Mutations in a minibinder against GreA

The target is transcription elongation factor GreA from Polaromonas naphthalenivorans: MATLPITKRGAEKLKAELHNLKTVQRPWVINAISEARAQGDLSENAEYEVAKDRQGFIEGRIQEIEGKLSAAQVIDPTTFETGTRVVFGSTVKLEDEATGDSVTYQIVGEDEADIKLGLVNIGSPIARALIGKDEGDSAEVQAPGGIRRYEIVTVLYI

The starting design is a minibinder of 64 residues: QPLSPEIREFRMQFFKAWTKNSEKKMRRGEATVEEALAEAEPRFNEEEMALAREALEAFRAAQQ

The site on the target is mostly helical. It offers nonpolar surface at W28, A32, A46, V50, A51 and F57, acidic groups at E35 and E47, a positive charge at R54, and amides at Q25, N31 and Q39. A loop adds E44 and N45. The binder meets this site mainly through its first helix, with R43 reaching in from a loop.

The structures here are computed rather than measured, so read every effect on binding as a prediction. Each design is compared with the reference, meaning the best design so far, which at first is the starting sequence.

Could you help me understand how I7L affects the binder's recognition of the target?

Prediction: Recognition looks essentially the same. Binder I7, on the first helix, only grazes target Q25 and R54, and leucine does likewise. Moving the branch of this side chain without changing its size seems to matter little. The starting design remains the reference.

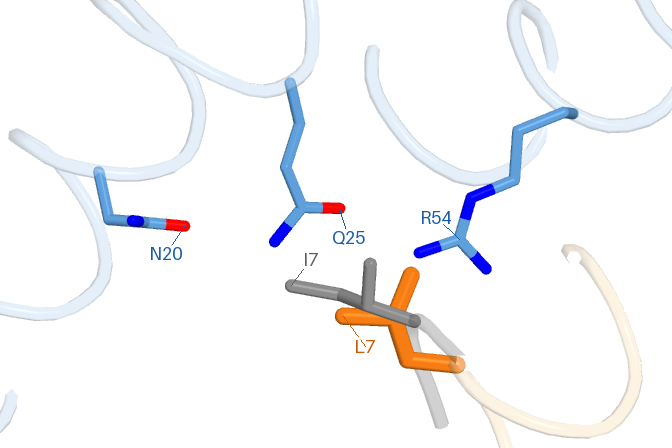
I7L beside target N20, Q25 and R54, with the old side chain in gray, the new one in orange and target residues in blue. Only one of the repeated predictions is pictured each time, with dashes for its possible hydrogen bonds; some don't hold up in repeat predictions, and the text doesn't count them.

Is the N21I variant worth synthesizing if my goal is tighter binding?

Prediction: No, it probably binds worse. Binder N21, further along the first helix, hydrogen bonds to target N45 and E47 and to the backbone of A46. Isoleucine's side chain cannot make such bonds, which likely explains the loss, although the variant cannot be placed reliably on the target.

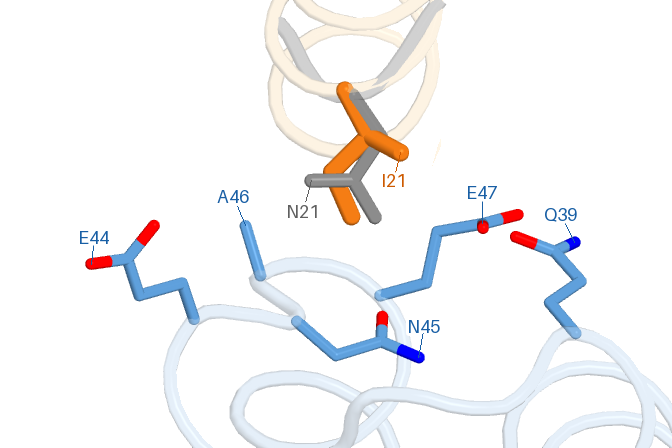
N21I laid onto the reference pose, near target N45, A46 and E47.

How would you summarize the binding consequence of I7V?

Prediction: Enhanced binding. Valine keeps isoleucine's branch next to the backbone but is a carbon shorter. It brushes target Q25 and R54 just as lightly, so the contacts do not explain the gain. I7V is carried forward in the new reference.

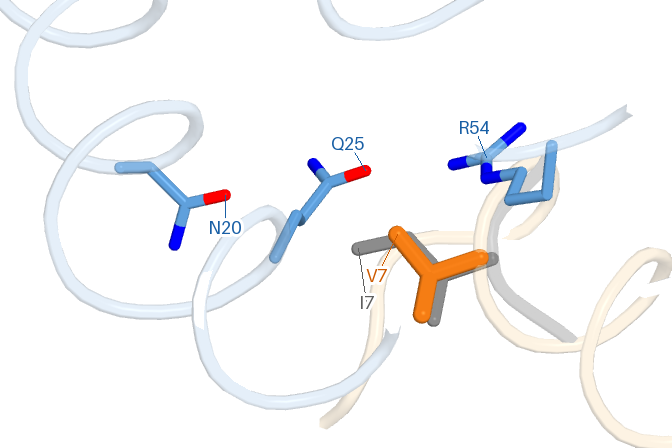
I7V with target N20, Q25 and R54.

Hypothetically, would Q13K make this binder worse at binding the target or better?

Prediction: Much better. Glutamine and lysine at this first-helix position both rest against target V50, and binder N21 now also packs against target E47. Lysine may suit the spot because its long carbon chain can cover valine while its charge complements an acidic neighborhood, though it forms no modeled salt bridge. The reference becomes I7V/Q13K.

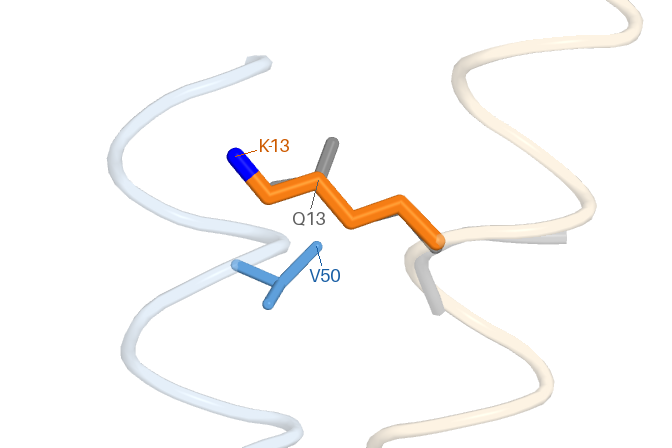
Q13K next to target V50.

What does V7I, restoring the starting residue, do to recognition of the target?

Prediction: Recognition suffers. Binder V7 skims target Q25 and R54, whereas isoleucine now sits more firmly against Q25. The closer contact brings no benefit, and valine is favored both with and without binder K13, for reasons the contacts leave unclear. V7 stays.

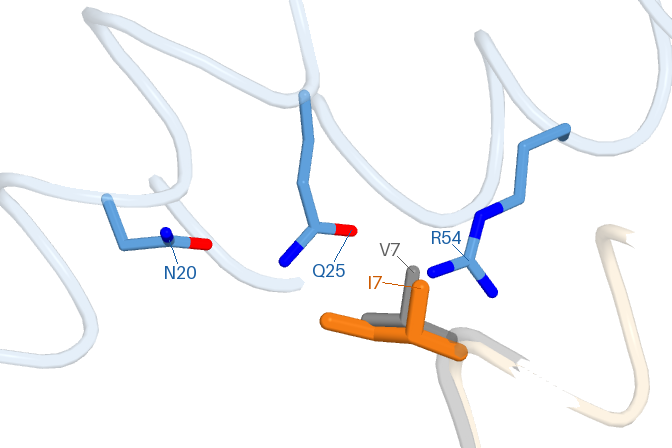
V7I alongside target N20, Q25 and R54.

Would F10P be worth making for tighter binding?

Prediction: No, it probably binds far worse. The ring of binder F10 lies against target W28, V50 and R54. Proline removes that ring and lacks the backbone NH that helps hold a helix together, so it may disturb both the packing and the first helix itself. No dependable bound arrangement emerges.

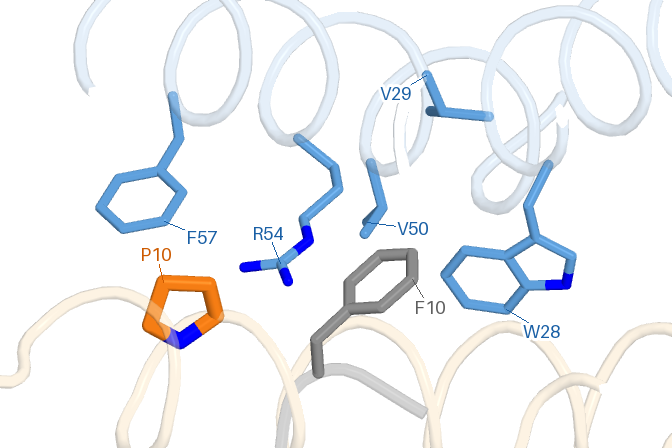
F10P among target W28, V50, R54 and F57.

In brief, what does K13I mean for binding?

Prediction: Reduced binding. Isoleucine contacts target V50 just as lysine does, so that contact alone does not distinguish them. Since lysine outranks both glutamine and isoleucine, its charge or its reach may be what counts. K13 is retained.

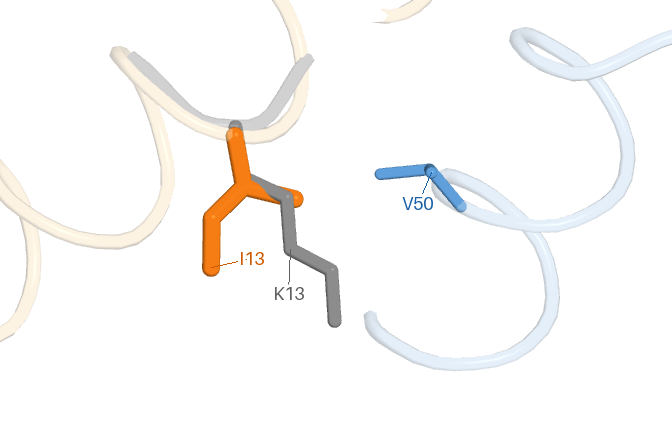
K13I beside target V50.

Would E6W make the binder better or worse at binding?

Prediction: Much worse. In the reference, binder E6, early in the first helix, forms a salt bridge with target R54 and leans on F57. Tryptophan gives up the negative charge and adds considerable bulk. Losing the ion pair is a plausible cause, but the variant's position on the target is too uncertain to describe new contacts.

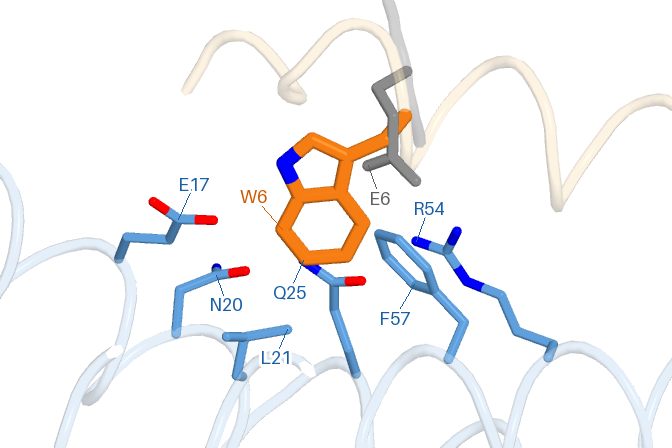
E6W superimposed on the reference pose, near target Q25, R54 and F57.

I wonder how W18F affects the binder's ability to recognize the target?

Prediction: Recognition suffers greatly. Binder W18, on the first helix, packs against target E47, and so does phenylalanine. A close approach of like charges between binder E39 and target E35 even disappears. These contacts do not account for the drop, but the larger indole may fill space or support the binder in a way a phenyl ring cannot.

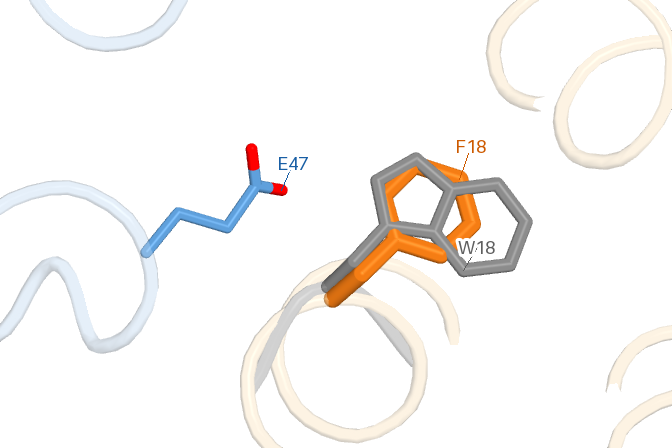
W18F next to target E47.

If I want tighter binding, should I synthesize W18R?

Prediction: No, it is expected to bind far worse. Arginine keeps the packing against target E47 and adds salt bridges to E35 and E47. Binder A17 gains contact with target E47, binder R43 reaches target N31 and the W28 backbone, and binder E39 no longer crowds target E35, although binder N21 stops packing against E47. Most of this looks favorable, so the result suggests that tryptophan's size or shape matters more here than charge pairing. W18 stays.

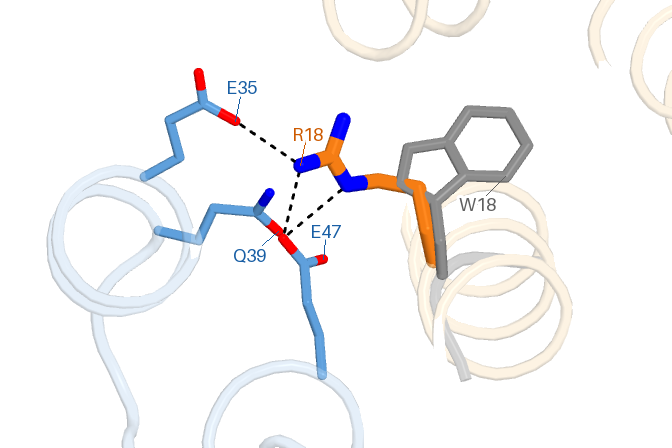
W18R with target E35, Q39 and E47.

What is the binding consequence of E39R?

Prediction: Enhanced binding. Binder E39, on the second helix, holds a negative charge close to target E35. Arginine instead lies against target E35 and Q39 and forms a salt bridge with E47, while binder R43 gains packing and a hydrogen bond with target N31. Replacing repulsion with attraction at this acidic patch is the likely reason. The reference is now I7V/Q13K/E39R.

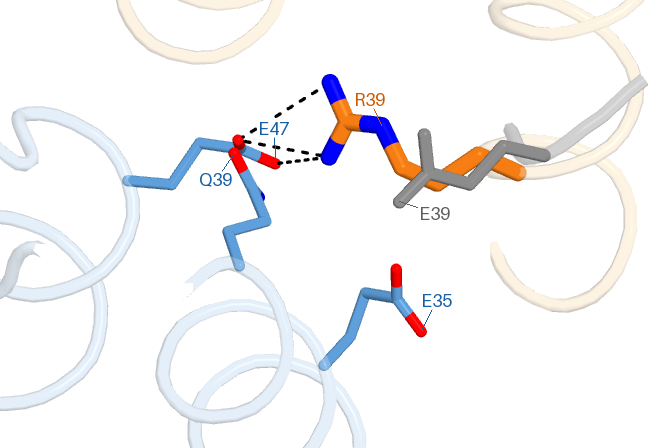
E39R near target E35, Q39 and E47.

Suppose the binder carries F10M: is binding worse or better?

Prediction: Much worse. Methionine still meets target W28 and R54 but loses the contact that phenylalanine makes with V50. A slim, flexible chain appears to be a poor substitute for a broad ring on this surface, even though both are hydrophobic.

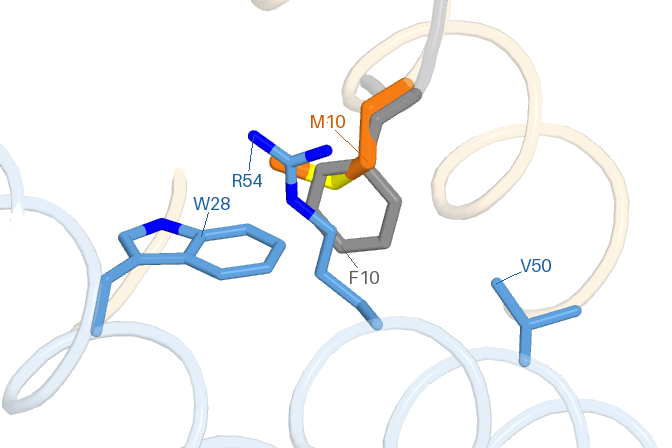
F10M with target W28, V50 and R54.

Can you explain the effect of F10Y on recognition?

Prediction: Recognition suffers, though less than with methionine. Tyrosine preserves the ring and its contacts with target W28, V50 and R54, so no missing partner explains the result. The added hydroxyl may be awkward to fit, or costly to take out of water.

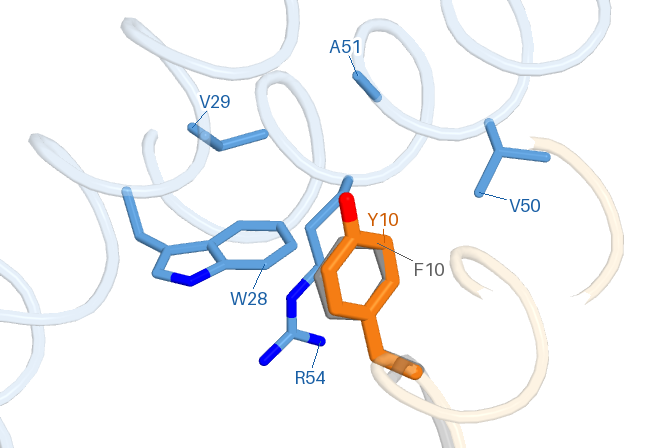
F10Y among target W28, V29, V50, A51 and R54.

Is F14L worth synthesizing in pursuit of higher affinity?

Prediction: No, it probably binds far worse. Binder F14, in the middle of the first helix, nestles against target W28, A32, E47 and V50. Leucine no longer reaches A32. Binder N21 also loses its packing with target E47, and binder R43 its hydrogen bond to target N31. The smaller side chain seems to fill this space less well.

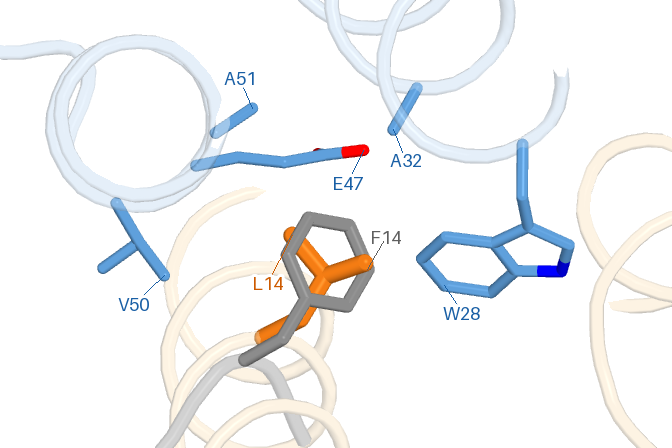
F14L with target W28, A32, E47 and V50.

How would you sum up the effect of E6Y on binding?

Prediction: Reduced binding. Glutamate's salt bridge to target R54 and its packing with F57 give way to a glancing contact between tyrosine and R54. Binder A17 also loses touch with target V50. Together with E6W, this suggests that an aromatic ring cannot stand in for the negative charge facing R54.

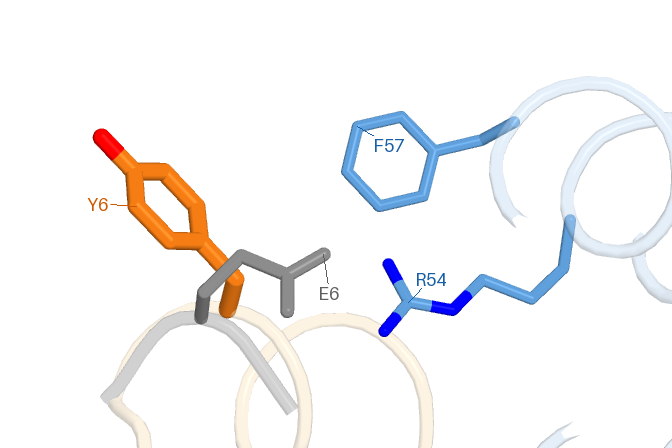
E6Y beside target R54 and F57.

Hypothetically, would F14N strengthen binding or weaken it?

Prediction: Weaken it. Asparagine keeps only target W28, letting go of A32, E47 and V50. Binder R43 gains a salt bridge with target E47 but loses its hydrogen bond to N31. Loss of the ring's broad coverage is again the likely cause, although the contacts do not settle why this small polar residue costs less than leucine.

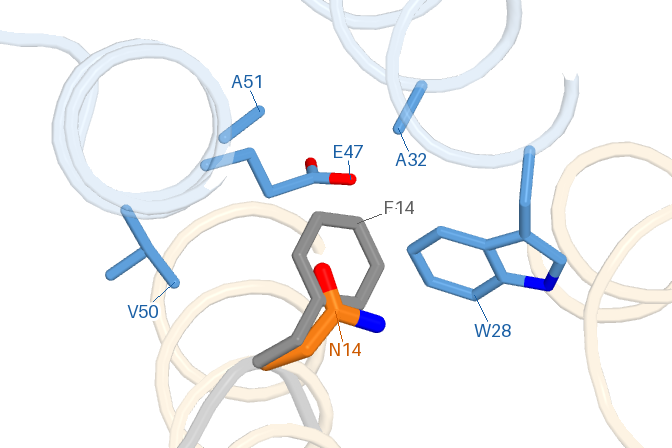
F14N near target W28, A32, E47 and V50.

How well does the binder recognize the target with F10R?

Prediction: Recognition suffers severely. Arginine puts a flexible, charged chain where phenylalanine covers target W28, V50 and R54. It may both fit the nonpolar surface poorly and repel R54, but there is no trustworthy model of the bound variant to confirm either idea.

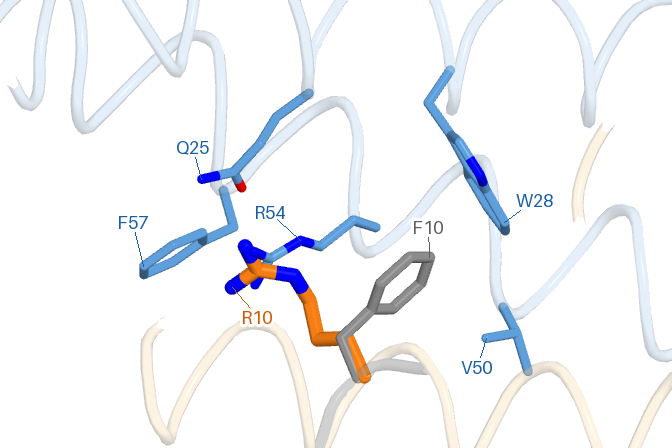
F10R overlaid on the reference pose, with target W28, V50, R54 and F57.

With tighter binding as my aim, is F14I worth making?

Prediction: No, it likely binds far worse. Isoleucine holds on to target W28 and V50 and picks up A51, but gives up A32 and E47. New salt bridges join binder K24 and R28 to target E44, and binder R43 to target E47. Meanwhile binder E6, K13 and N21 lose their packing with target F57, V50 and E47, respectively. The added ion pairs apparently cannot make up for the fit that phenylalanine provides.

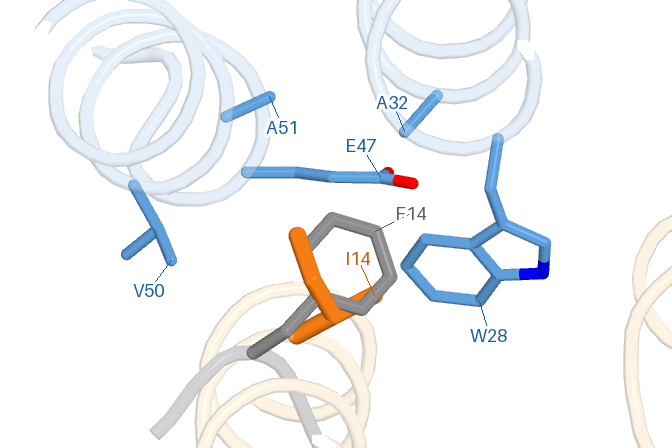
F14I among target W28, A32, E47, V50 and A51.

What, in short, does A17Y do to binding?

Prediction: Reduced binding. Binder A17, on the first helix, tucks against target A46, E47 and V50, while tyrosine contacts only A46 and V50. Binder N21 loses its hydrogen bond to target N45 and its packing with E47, and binder K24 loses its hydrogen bond to the target's E44 backbone. The bulky ring may hold this stretch of helix away from the target's loop. A17 stays.

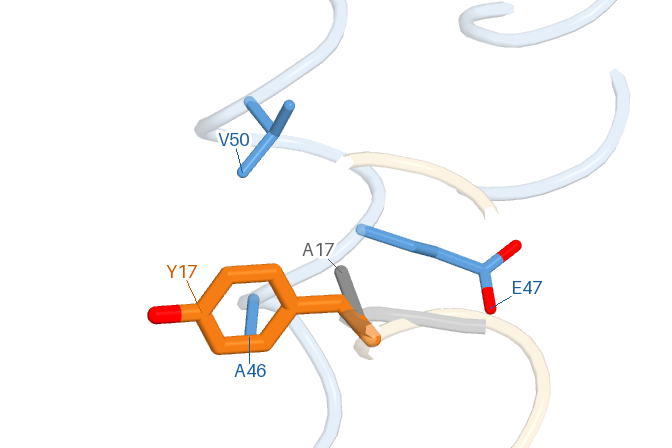
A17Y beside target A46, E47 and V50.

The best design overall is I7V/Q13K/E39R, which has a confidently modeled interface and is predicted to bind far better than the start: QPLSPEVREFRMKFFKAWTKNSEKKMRRGEATVEEALARAEPRFNEEEMALAREALEAFRAAQQ

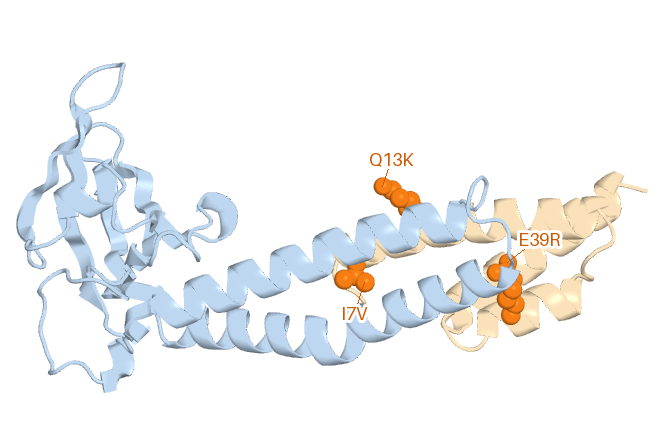
The whole final complex, with the target in pale blue, the binder in pale orange and the I7V/Q13K/E39R side chains as orange spheres.

What does this target want from a binder?

The predictions favor a helix that presents phenylalanines at binder positions 10 and 14 to the surface around target W28 and V50, followed by a small alanine at 17 and a tryptophan at 18 against target E47. Polar contacts flank this core. Binder E6 pairs with target R54 at one end, while at the other binder N21 hydrogen bonds to target N45 and E47, and binder K24 to the E44 backbone.

Positive charge is favored in particular places: lysine at binder position 13, over target V50, and arginine at binder position 39, facing target E35 and E47. At the binder's peripheral position 7, valine is preferred to isoleucine.

The predictions argue against replacing the binder's F10, F14 or W18, even with similar hydrophobic residues, and against aromatic bulk at 6 or 17, a nonpolar side chain at 21 or an acid at 39. New salt bridges do not rescue predicted binding when they come at the expense of the aromatic core.